# Changing a minibinder against a Dermacoccus peptidase MA-like protein

The target is a peptidase MA-like domain-containing protein from Dermacoccus.

Target sequence: MTSRTSLAAGTLALSLLTGCSALTTRSASNPTSSSTTSPATTPAARMAQSGIAEKVGATPRTQSKGGAMIVAGAHAVIPSGIVTASERAVSAVRGLDRHASANPLLVVVPRDDADFKKYTGTEPGSQLASTVTRGGTLPFVVVAPWTVRHANDVTARETLAHEAFHALTLEKLRETRPLWLLEGWAEYVGQKLVPQAPHKRTDIRPHLPSDEELRGANAADAYYVAFTFARFLRDTYGNGAVMAFYTDAVTTTTDIETLAQRHFHKGLTQLETDYDAWYPTFR

Starting binder sequence: MSNDERILALLRRQFGLTNYDAVYSEKHDRYFIYERTDGDGKAPSFHAFIDDDDLVVIVSDIPPEFLQ

In silico complex, binder last:
Amino acid sequence: MTSRTSLAAGTLALSLLTGCSALTTRSASNPTSSSTTSPATTPAARMAQSGIAEKVGATPRTQSKGGAMIVAGAHAVIPSGIVTASERAVSAVRGLDRHASANPLLVVVPRDDADFKKYTGTEPGSQLASTVTRGGTLPFVVVAPWTVRHANDVTARETLAHEAFHALTLEKLRETRPLWLLEGWAEYVGQKLVPQAPHKRTDIRPHLPSDEELRGANAADAYYVAFTFARFLRDTYGNGAVMAFYTDAVTTTTDIETLAQRHFHKGLTQLETDYDAWYPTFR
Amino acid sequence: MSNDERILALLRRQFGLTNYDAVYSEKHDRYFIYERTDGDGKAPSFHAFIDDDDLVVIVSDIPPEFLQ
């Protein structure tokens, strides 16, 4: 498997996806609630659609399915693969996080790498997708042309769920939160679309990574430990508590230590100690 | 108006955020936006650029290396 490692969240997820373990099997207890159609379009969602559609061309193509809306240039053919992948990403996010937005997930398909860079400010080839907000609109996901062509690949599925989690949970800019929370939870959600969960790495020391580690030369390792920290919390406290903690963190200004005490009855230092003790035992 | 003032004006107008500073990175061709506090030394809250009079904020991207 070819690794396309970058400092972007989507690229770093590639390393994690190739090490899947049996823990990706899901319980049959998934909720059955589904909207009968695409979610209702709000005025804010319509403004975001109009604003980004104009940027991709005077008469953009749009296609909606399963809570996703794909936007491309007027003469583009929107491949069914990216439509299906986007619908799958929305379903993964909403299946894990009951507080995720009911607004449509906007997915922009740029014409080429140059338009990807123009829309995201990110060099071509360093990210598979990026979540941005523009002019006060709801956030949206811009996918790289490579990702569109490979939308059914495990890497693309993970990346789209990762970015969809950002788009559906970070609708308003807020004070900075630790990247282990933002990126670790997005990786945790992305892993739901990976058929084989990664095997436990024995060449890494479990710890809660700093923002510098997540941005540095060993970001792939930092992303893995951020993800497995979220896994530790899920295995210990359940998915509901894990997502409630995240929702409090991204919707309030309450200090993260207070939130850890509220949701887990432990501070971050004790949680990190428990994570280190848990790490040898998970599969 | 300077580009720094323009960024902060767009942040206020388009996103409703008012207590921030912006520092341009020539290396990354984008602004790093810092929440102003009574102290200093905070890491950037956002990174962003202007396109067609809109502020574009990268929500999920990892900010580039800090500039000197």
């Amino acid at each position: 498997m070819t690794s396309r490692t970058s400092l972007a969240a989507g690229t770093l997820a590639l390393s994690l996806l190739t090490g899947c373990s049996a823990l990706t099997t899901r319980s049959a207890s998934n909720p059955t609630s589904s909207s009968t159609t695409s979610p209702a379009t709000t005025p804010a969602a319509r403004m975001a659609q109009s604003g980004i559609a104009e940027k991709v061309g005077a008469t953009p193509r749009t296609q909606s399915k399963g809570g996703a809306m794909i936007v491309a240039g007027a003469h583009a053919v929107i491949p069914s693969g990216i439509v299906t992948a986007s619908e799958r990403a929305v379903s993964a996010v909403r299946g894990l996080d009951r507080h995720a937005s009911a607004n449509p997930l906007l997915v922009v398909v740029p014409r080429d790498d140059a338009d990807f860079k123009k829309y995201t400010g990110t060099e071509p080839g360093s990210q598979l997708a990026s979540t941005v907000t523009r002019g006060g609109t709801l956030p949206f996901v811009v996918v790289a042309p490579w990702t569109v062509r490979h939308a059914n690949d495990v890497t693309a599925r993970e990346t789209l769920a990762h970015e969809a989690f950002h788009a559906l949970t970070l609708e308003k800019l807020r004070e900075t939160r630790p990247l282990w929370l933002l990126e670790g939870w997005a990786e945790y959600v992305g892993q739901k679309l990976v058929p084989q969960a990664p095997h436990k790495r024995t060449d890494i020391r479990p710890h809660l990574p700093s923002d510098e580690e997540l941005r540095g030369a060993n970001a792939a390792d930092a992303y893995y430990v951020a993800f497995t920290f979220a896994r530790f919390l899920r295995d210990t406290y359940g998915n509901g508590a894990v997502m409630a903690f995240y929702t409090d963190a991204v919707t309030t200004t309450t200090d993260i230590e207070t939130l850890a005490q509220r949701h887990f009855h432990k501070g971050l230092t004790q949680l990190e100690t428990d994570y280190d003790a848990w790490y040898p035992t998970f599969r | 108006m300077s580009n720094d003032e323009r960024i902060l004006a767009l942040l206020r107008r388009q996103f409703g955020l008012t207590n921030y500073d912006a520092v341009y990175s020539e290396k990354h061709d984008r602004y790093f936006i810092y929440e102003r506090t009574d102290g200093d030394g905070k890491a950037p809250s956002f990174h962003a650029f202007i396109d067609d009079d809109d502020l574009v904020v990268i929500v999920s991207d990892i900010p580039p290396e800090f500039l000197q």

Every structure and binding effect here is predicted by computer rather than measured.

## Proline in place of Phe46, phenylalanine in place of Ile62

The parent, meaning the best design so far, is at first the starting binder. Its strand residue Phe46 rests on target Leu173, and its loop residue Ile62 on target Arg215. Would changing both hurt its grip?

Prediction: Yes, it would weaken binding greatly, leaving no reliable pose. Proline may disrupt the strand, though either change could be responsible.

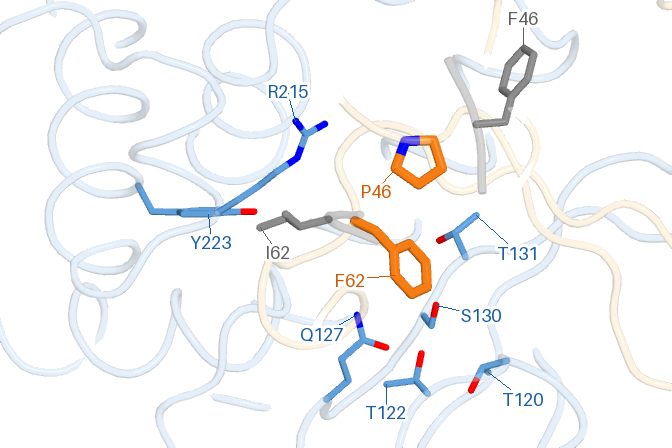
Proline at 46 and phenylalanine at 62 (orange, old side chains gray) on the parent's pose, with target residues including Thr131 and Arg215 in blue. Here and below, any dashes link polar atoms that lie close in one sampled model; the discussion ignores those that don't recur across predictions.

## Glycine in place of Asp54, isoleucine in place of Val57

In the binder's fourth strand, Asp54 forms a salt bridge with target Arg134. Val57 pairs backbones with target Thr133 and touches Leu173. What's the verdict on this mutant?

Prediction: Unfavorable, with far weaker binding and no dependable placement. Glycine removes a charge and may loosen the strand, while isoleucine adds bulk; their effects cannot be separated.

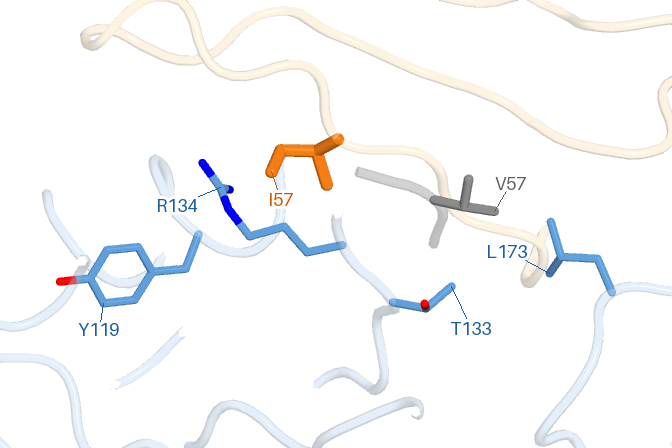
Isoleucine at 57 on the parent's pose, near target Thr133 and Leu173.

## Leucine in place of Phe15

From the binder's first helix, Phe15 lies against target Thr133, Gly135, Gly136 and Leu173. How does leucine fare?

Prediction: It fares worse. Leucine only grazes Gly136, and binder Leu17 and Phe46 lose target Leu173. In this pose, the larger ring seems to hold a hydrophobic cluster together.

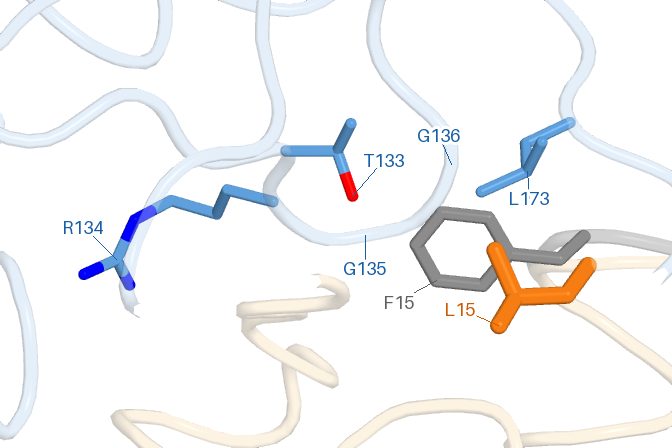
Leucine at 15 with target Thr133, Gly136 and Leu173.

## Tyrosine in place of His47

His47, in the binder's third strand, has no lasting target contact. If it became tyrosine, would binding suffer?

Prediction: Yes, severely, and no convincing complex emerges. The contacts don't explain this.

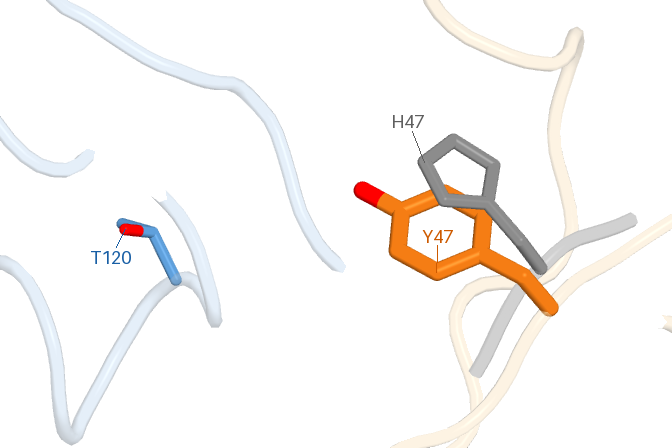
Tyrosine at 47 on the parent's pose, with target Thr120.

## Glutamate in place of Asp54

Binder Asp54 touches target Gly135 and Arg134, pairing with the arginine's charge. Would a longer acid hurt the grip?

Prediction: Yes, it would weaken binding sharply, and the pose becomes uncertain. The charge is unchanged, so the extra length may fit poorly in this particular parent.

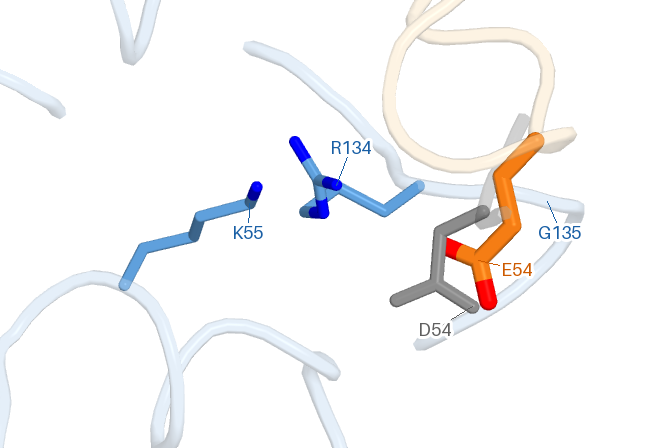
Glutamate at 54 with target Lys55, Arg134 and Gly135.

## Alanine in place of Val56

Val56, in the binder's fourth strand, leans on target Arg134. What's the verdict on alanine?

Prediction: Unfavorable, with much weaker binding and no trustworthy pose. Alanine offers less surface and favors strands less than valine does, and either could matter.

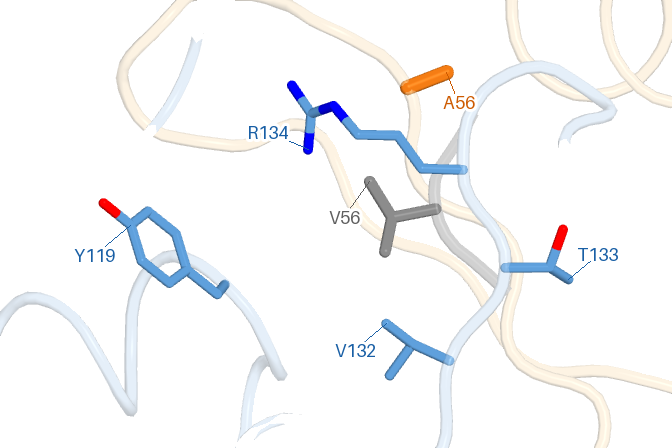
Alanine at 56 on the parent's pose, near target Val132 and Arg134.

## Phenylalanine in place of Leu55

Binder Leu55, in the same strand, makes a backbone hydrogen bond with target Gly135. How does an aromatic ring here compare?

Prediction: It fares far worse, with no settled placement. Phenylalanine has the same backbone groups, so its shape may disturb the strand's position.

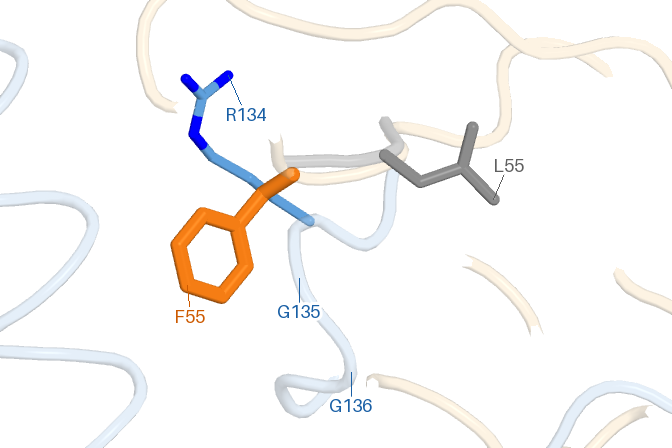
Phenylalanine at 55 on the parent's pose, beside target Arg134, Gly135 and Gly136.

## Threonine in place of Arg30, asparagine in place of Phe49

Both are binder strand residues. Arg30 hydrogen-bonds to the backbone of target Gly121, and Phe49 covers target Thr120 and Gly121. If both changed, would binding suffer?

Prediction: Yes, heavily, and no reliable pose remains. Threonine lacks arginine's reach and asparagine lacks the ring, so either loss could release this patch.

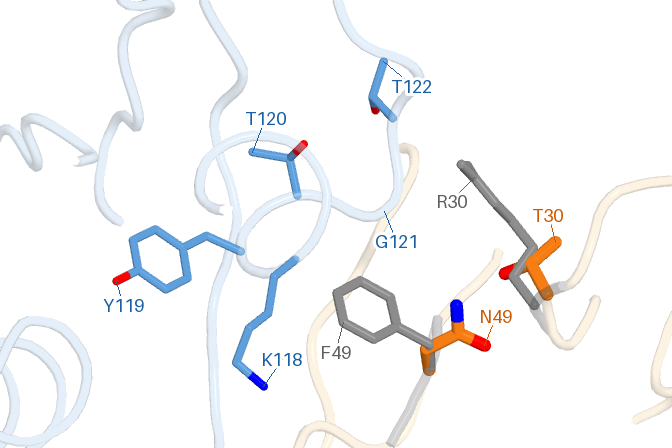
Asparagine at 49 and threonine at 30 on the parent's pose, near target Thr120 and Gly121.

## Methionine in place of Phe49

This time only the binder's ring over target Thr120 and Gly121 changes. Would methionine hurt the grip?

Prediction: Yes, it would weaken binding greatly, again without a clear pose. Greasiness alone appears insufficient: a flat ring probably suits the backbone that glycine leaves exposed.

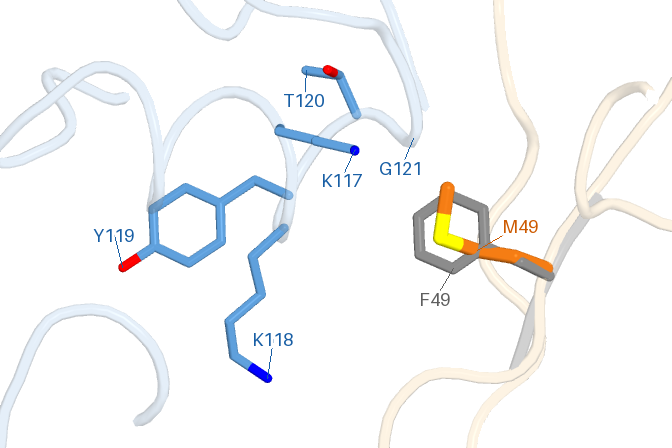
Methionine at 49 on the parent's pose, near target Thr120 and Gly121.

## Isoleucine in place of Leu55, asparagine in place of Ser60

Binder Leu55 pairs backbones with target Gly135. Ser60, in a binder loop, hydrogen-bonds to target Glu163 and the backbone of Thr131. What's the verdict on this pair?

Prediction: Unfavorable, with weaker binding. The binder shifts: Ile55 touches target Arg134, while Asn60 meets target Cys20 and Ser21, bonding to the cysteine's backbone. Hydrogen bonds appear with target Thr176 and Arg215, but binder Leu17 and Phe46 leave Leu173, and binder Asp51 loses its salt bridge to Lys118. The gains apparently fail to cover the losses, and neither change can be singled out.

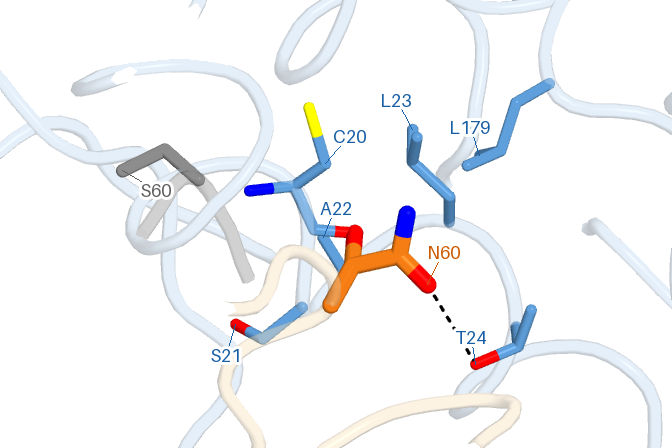
Asparagine at 60 near target Cys20 and Ser21, with the old binder laid onto the new pose.

## Glycine in place of Ser60, lysine in place of Asp61

Binder Ser60 bonds to target Thr131 and Glu163, while its loop neighbor Asp61 has no persistent contact. How does this mutant fare?

Prediction: It fares far worse and finds no dependable pose. Losing serine's hydroxyl is a plausible cause, but the charge reversal could also contribute.

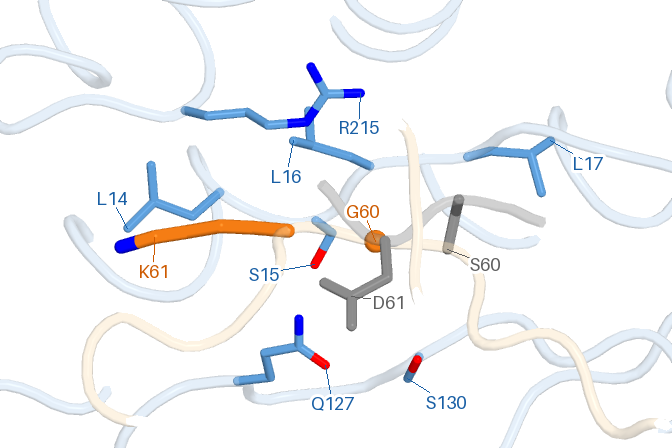
Lysine at 61 and glycine at 60, with target Leu17, Gln127 and Ser130.

## Arginine in place of Gln14

Gln14, in the binder's first helix, touches target Gly135. If it became arginine, would binding suffer?

Prediction: Yes, binding would suffer, and the placement is uncertain. A long, positive side chain may sit badly against this loop, which follows target Arg134.

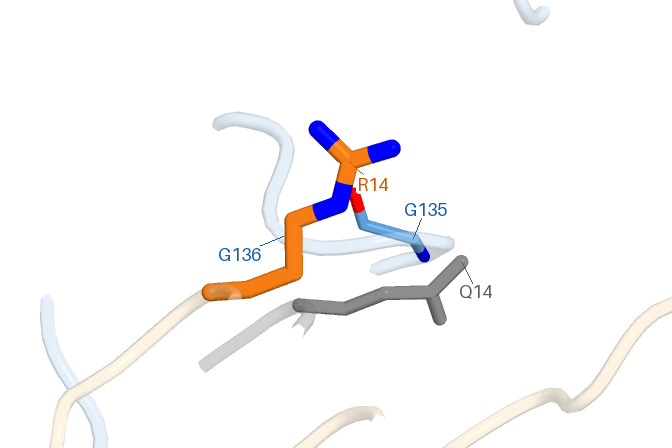
Arginine at 14 on the parent's pose, near target Gly135 and Gly136.

## Tyrosine in place of Ser45

Ser45, in the binder's third strand, hydrogen-bonds to target Thr176. Would tyrosine hurt the grip?

Prediction: No, it would improve it, and this mutant becomes the parent. Tyr45 lies against target Thr176, Arg177, Leu179 and Asp211. It hydrogen-bonds to Asp211 and the Arg177 backbone, and its own backbone bonds to Arg215. A ring with a polar tip seems to suit this mixed surface, reaching where serine cannot.

The pose shifts too. Binder Leu17, Glu35 and Ala43 gain contact with target Arg174, Thr176 and Asp211, respectively. Binder Gln14 leaves Gly135, and Phe15 leaves both Gly135 and Gly136.

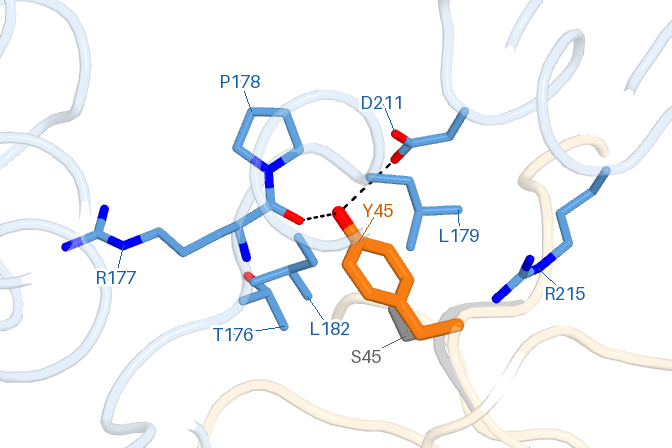
Tyrosine at 45 among target Thr176, Arg177, Leu179 and Asp211, with the old binder laid onto the new pose.

## Valine in place of Gln14

In the Tyr45 parent, binder Gln14 touches target Gly136. What's the verdict on valine?

Prediction: Indifferent, with no real change, so the parent stays. Valine keeps Gly136 and adds target Leu23, suggesting that a small nonpolar group is tolerated here.

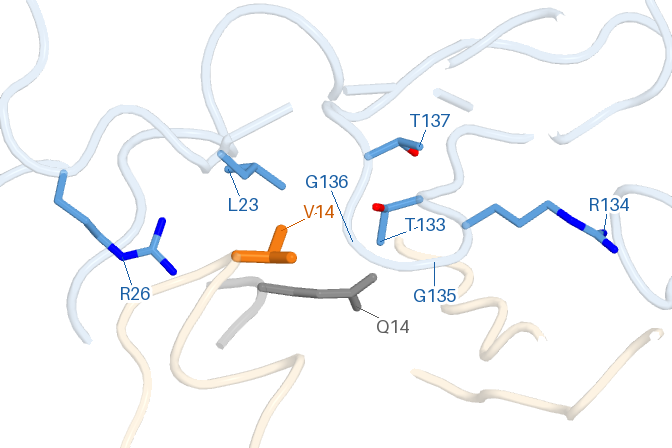
Valine at 14 with target Leu23 and Gly136.

## Glutamate in place of Asp54, with Tyr45 present

Binder Asp54 still touches target Gly135 and forms its salt bridge with Arg134. How does glutamate fare in this parent?

Prediction: It fares about equally and is not kept. The salt bridge survives a shift in pose, though binder Asp51 loses its backbone bond to Arg134. This change was very costly earlier, so Tyr45 may provide enough anchorage to absorb it.

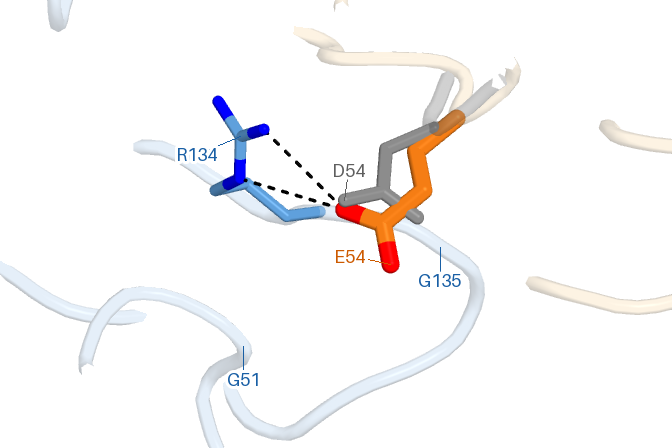
Glutamate at 54 with target Arg134 and Gly135.

## Leucine in place of Phe15, lysine in place of Glu35

Binder Phe15 now rests only on target Thr133. Glu35, in the binder's second strand, touches target Thr176 and lies near the like-charged Asp211. If both changed, would binding suffer?

Prediction: No, binding would improve, and both changes pass into the new parent. Leu15 keeps Thr133 and Lys35 keeps Thr176, while binder Gln14 gains hydrogen bonds to target Thr133 and Gly135. Lysine probably relieves the repulsion, and leucine may cost less now that the ring has little to cover. Neither is tested alone in this parent, so neither earns sole credit.

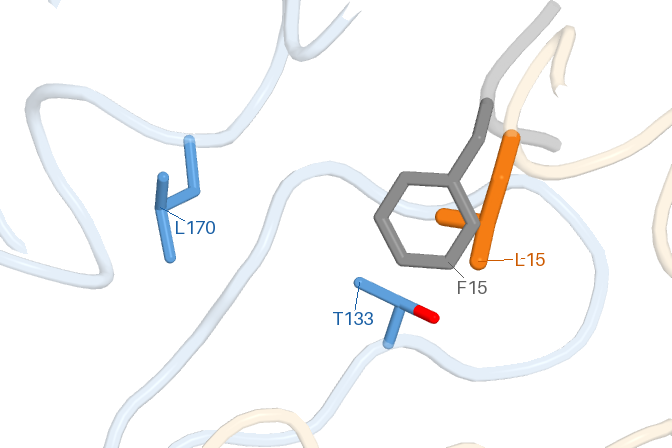
Leucine at 15 with target Thr133 and Leu170.

## Lysine in place of Gln14, glycine in place of Ser60

Binder Gln14 now hydrogen-bonds to target Thr133 and Gly135, and Ser60 to target Thr131 and Glu163. Would changing both hurt the grip?

Prediction: Yes, it would weaken binding greatly, with no credible pose, so the parent stays. Either change could be responsible, as both remove hydrogen-bonding groups and echo earlier setbacks.

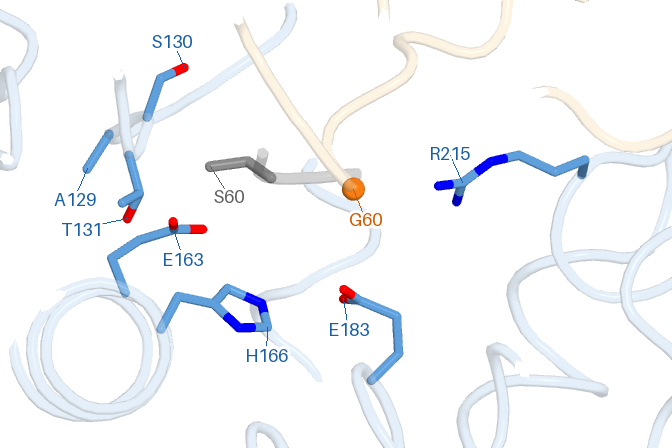
Glycine at 60 on the parent's pose, near target Thr131 and Glu163.

## The best design

The best design carries tyrosine in place of Ser45, leucine in place of Phe15 and lysine in place of Glu35. It is predicted to bind far better than the starting binder, in a confidently modelled pose.

Final sequence: MSNDERILALLRRQLGLTNYDAVYSEKHDRYFIYKRTDGDGKAPYFHAFIDDDDLVVIVSDIPPEFLQ

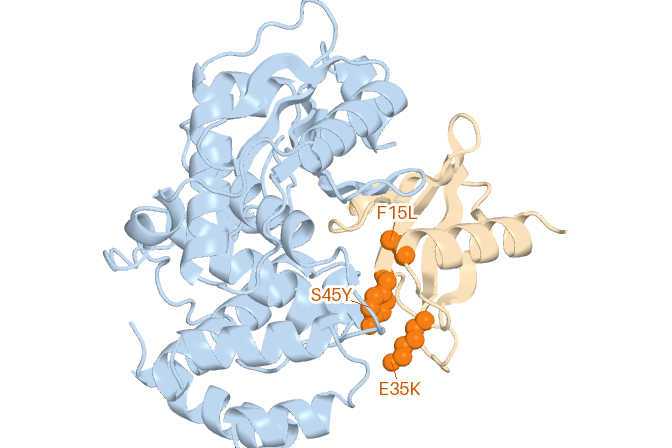
The final complex, with the target pale blue, the binder pale orange and the changed side chains as orange spheres.

## What this target wants

The predictions favor a binder that pairs backbones with target Thr131, Thr133 and Gly135 through positions 59, 57 and 55. Along that stretch they favor Leu55, Val56 and an acid at 54 facing target Arg134, with aspartate the safer choice.

They also favor aromatic rings: Phe49 over target Thr120 and Gly121, and Tyr45 reaching Leu179 and Asp211, the clearest single gain. Leu15 and Lys35 are favored together alongside Tyr45, with Gln14 supplying hydrogen bonds. Arg30, Phe46 and Ser60 seem worth keeping, although each was changed only in combination.

The predictions argue against a long positive side chain at 14, tyrosine at 47, methionine at 49, phenylalanine at 55 and alanine at 56. More tentatively, they discourage glycine at 54 or 60, proline at 46 and an acid near target Asp211. These preferences depend on the parent, so a change is worth retesting once the pose moves.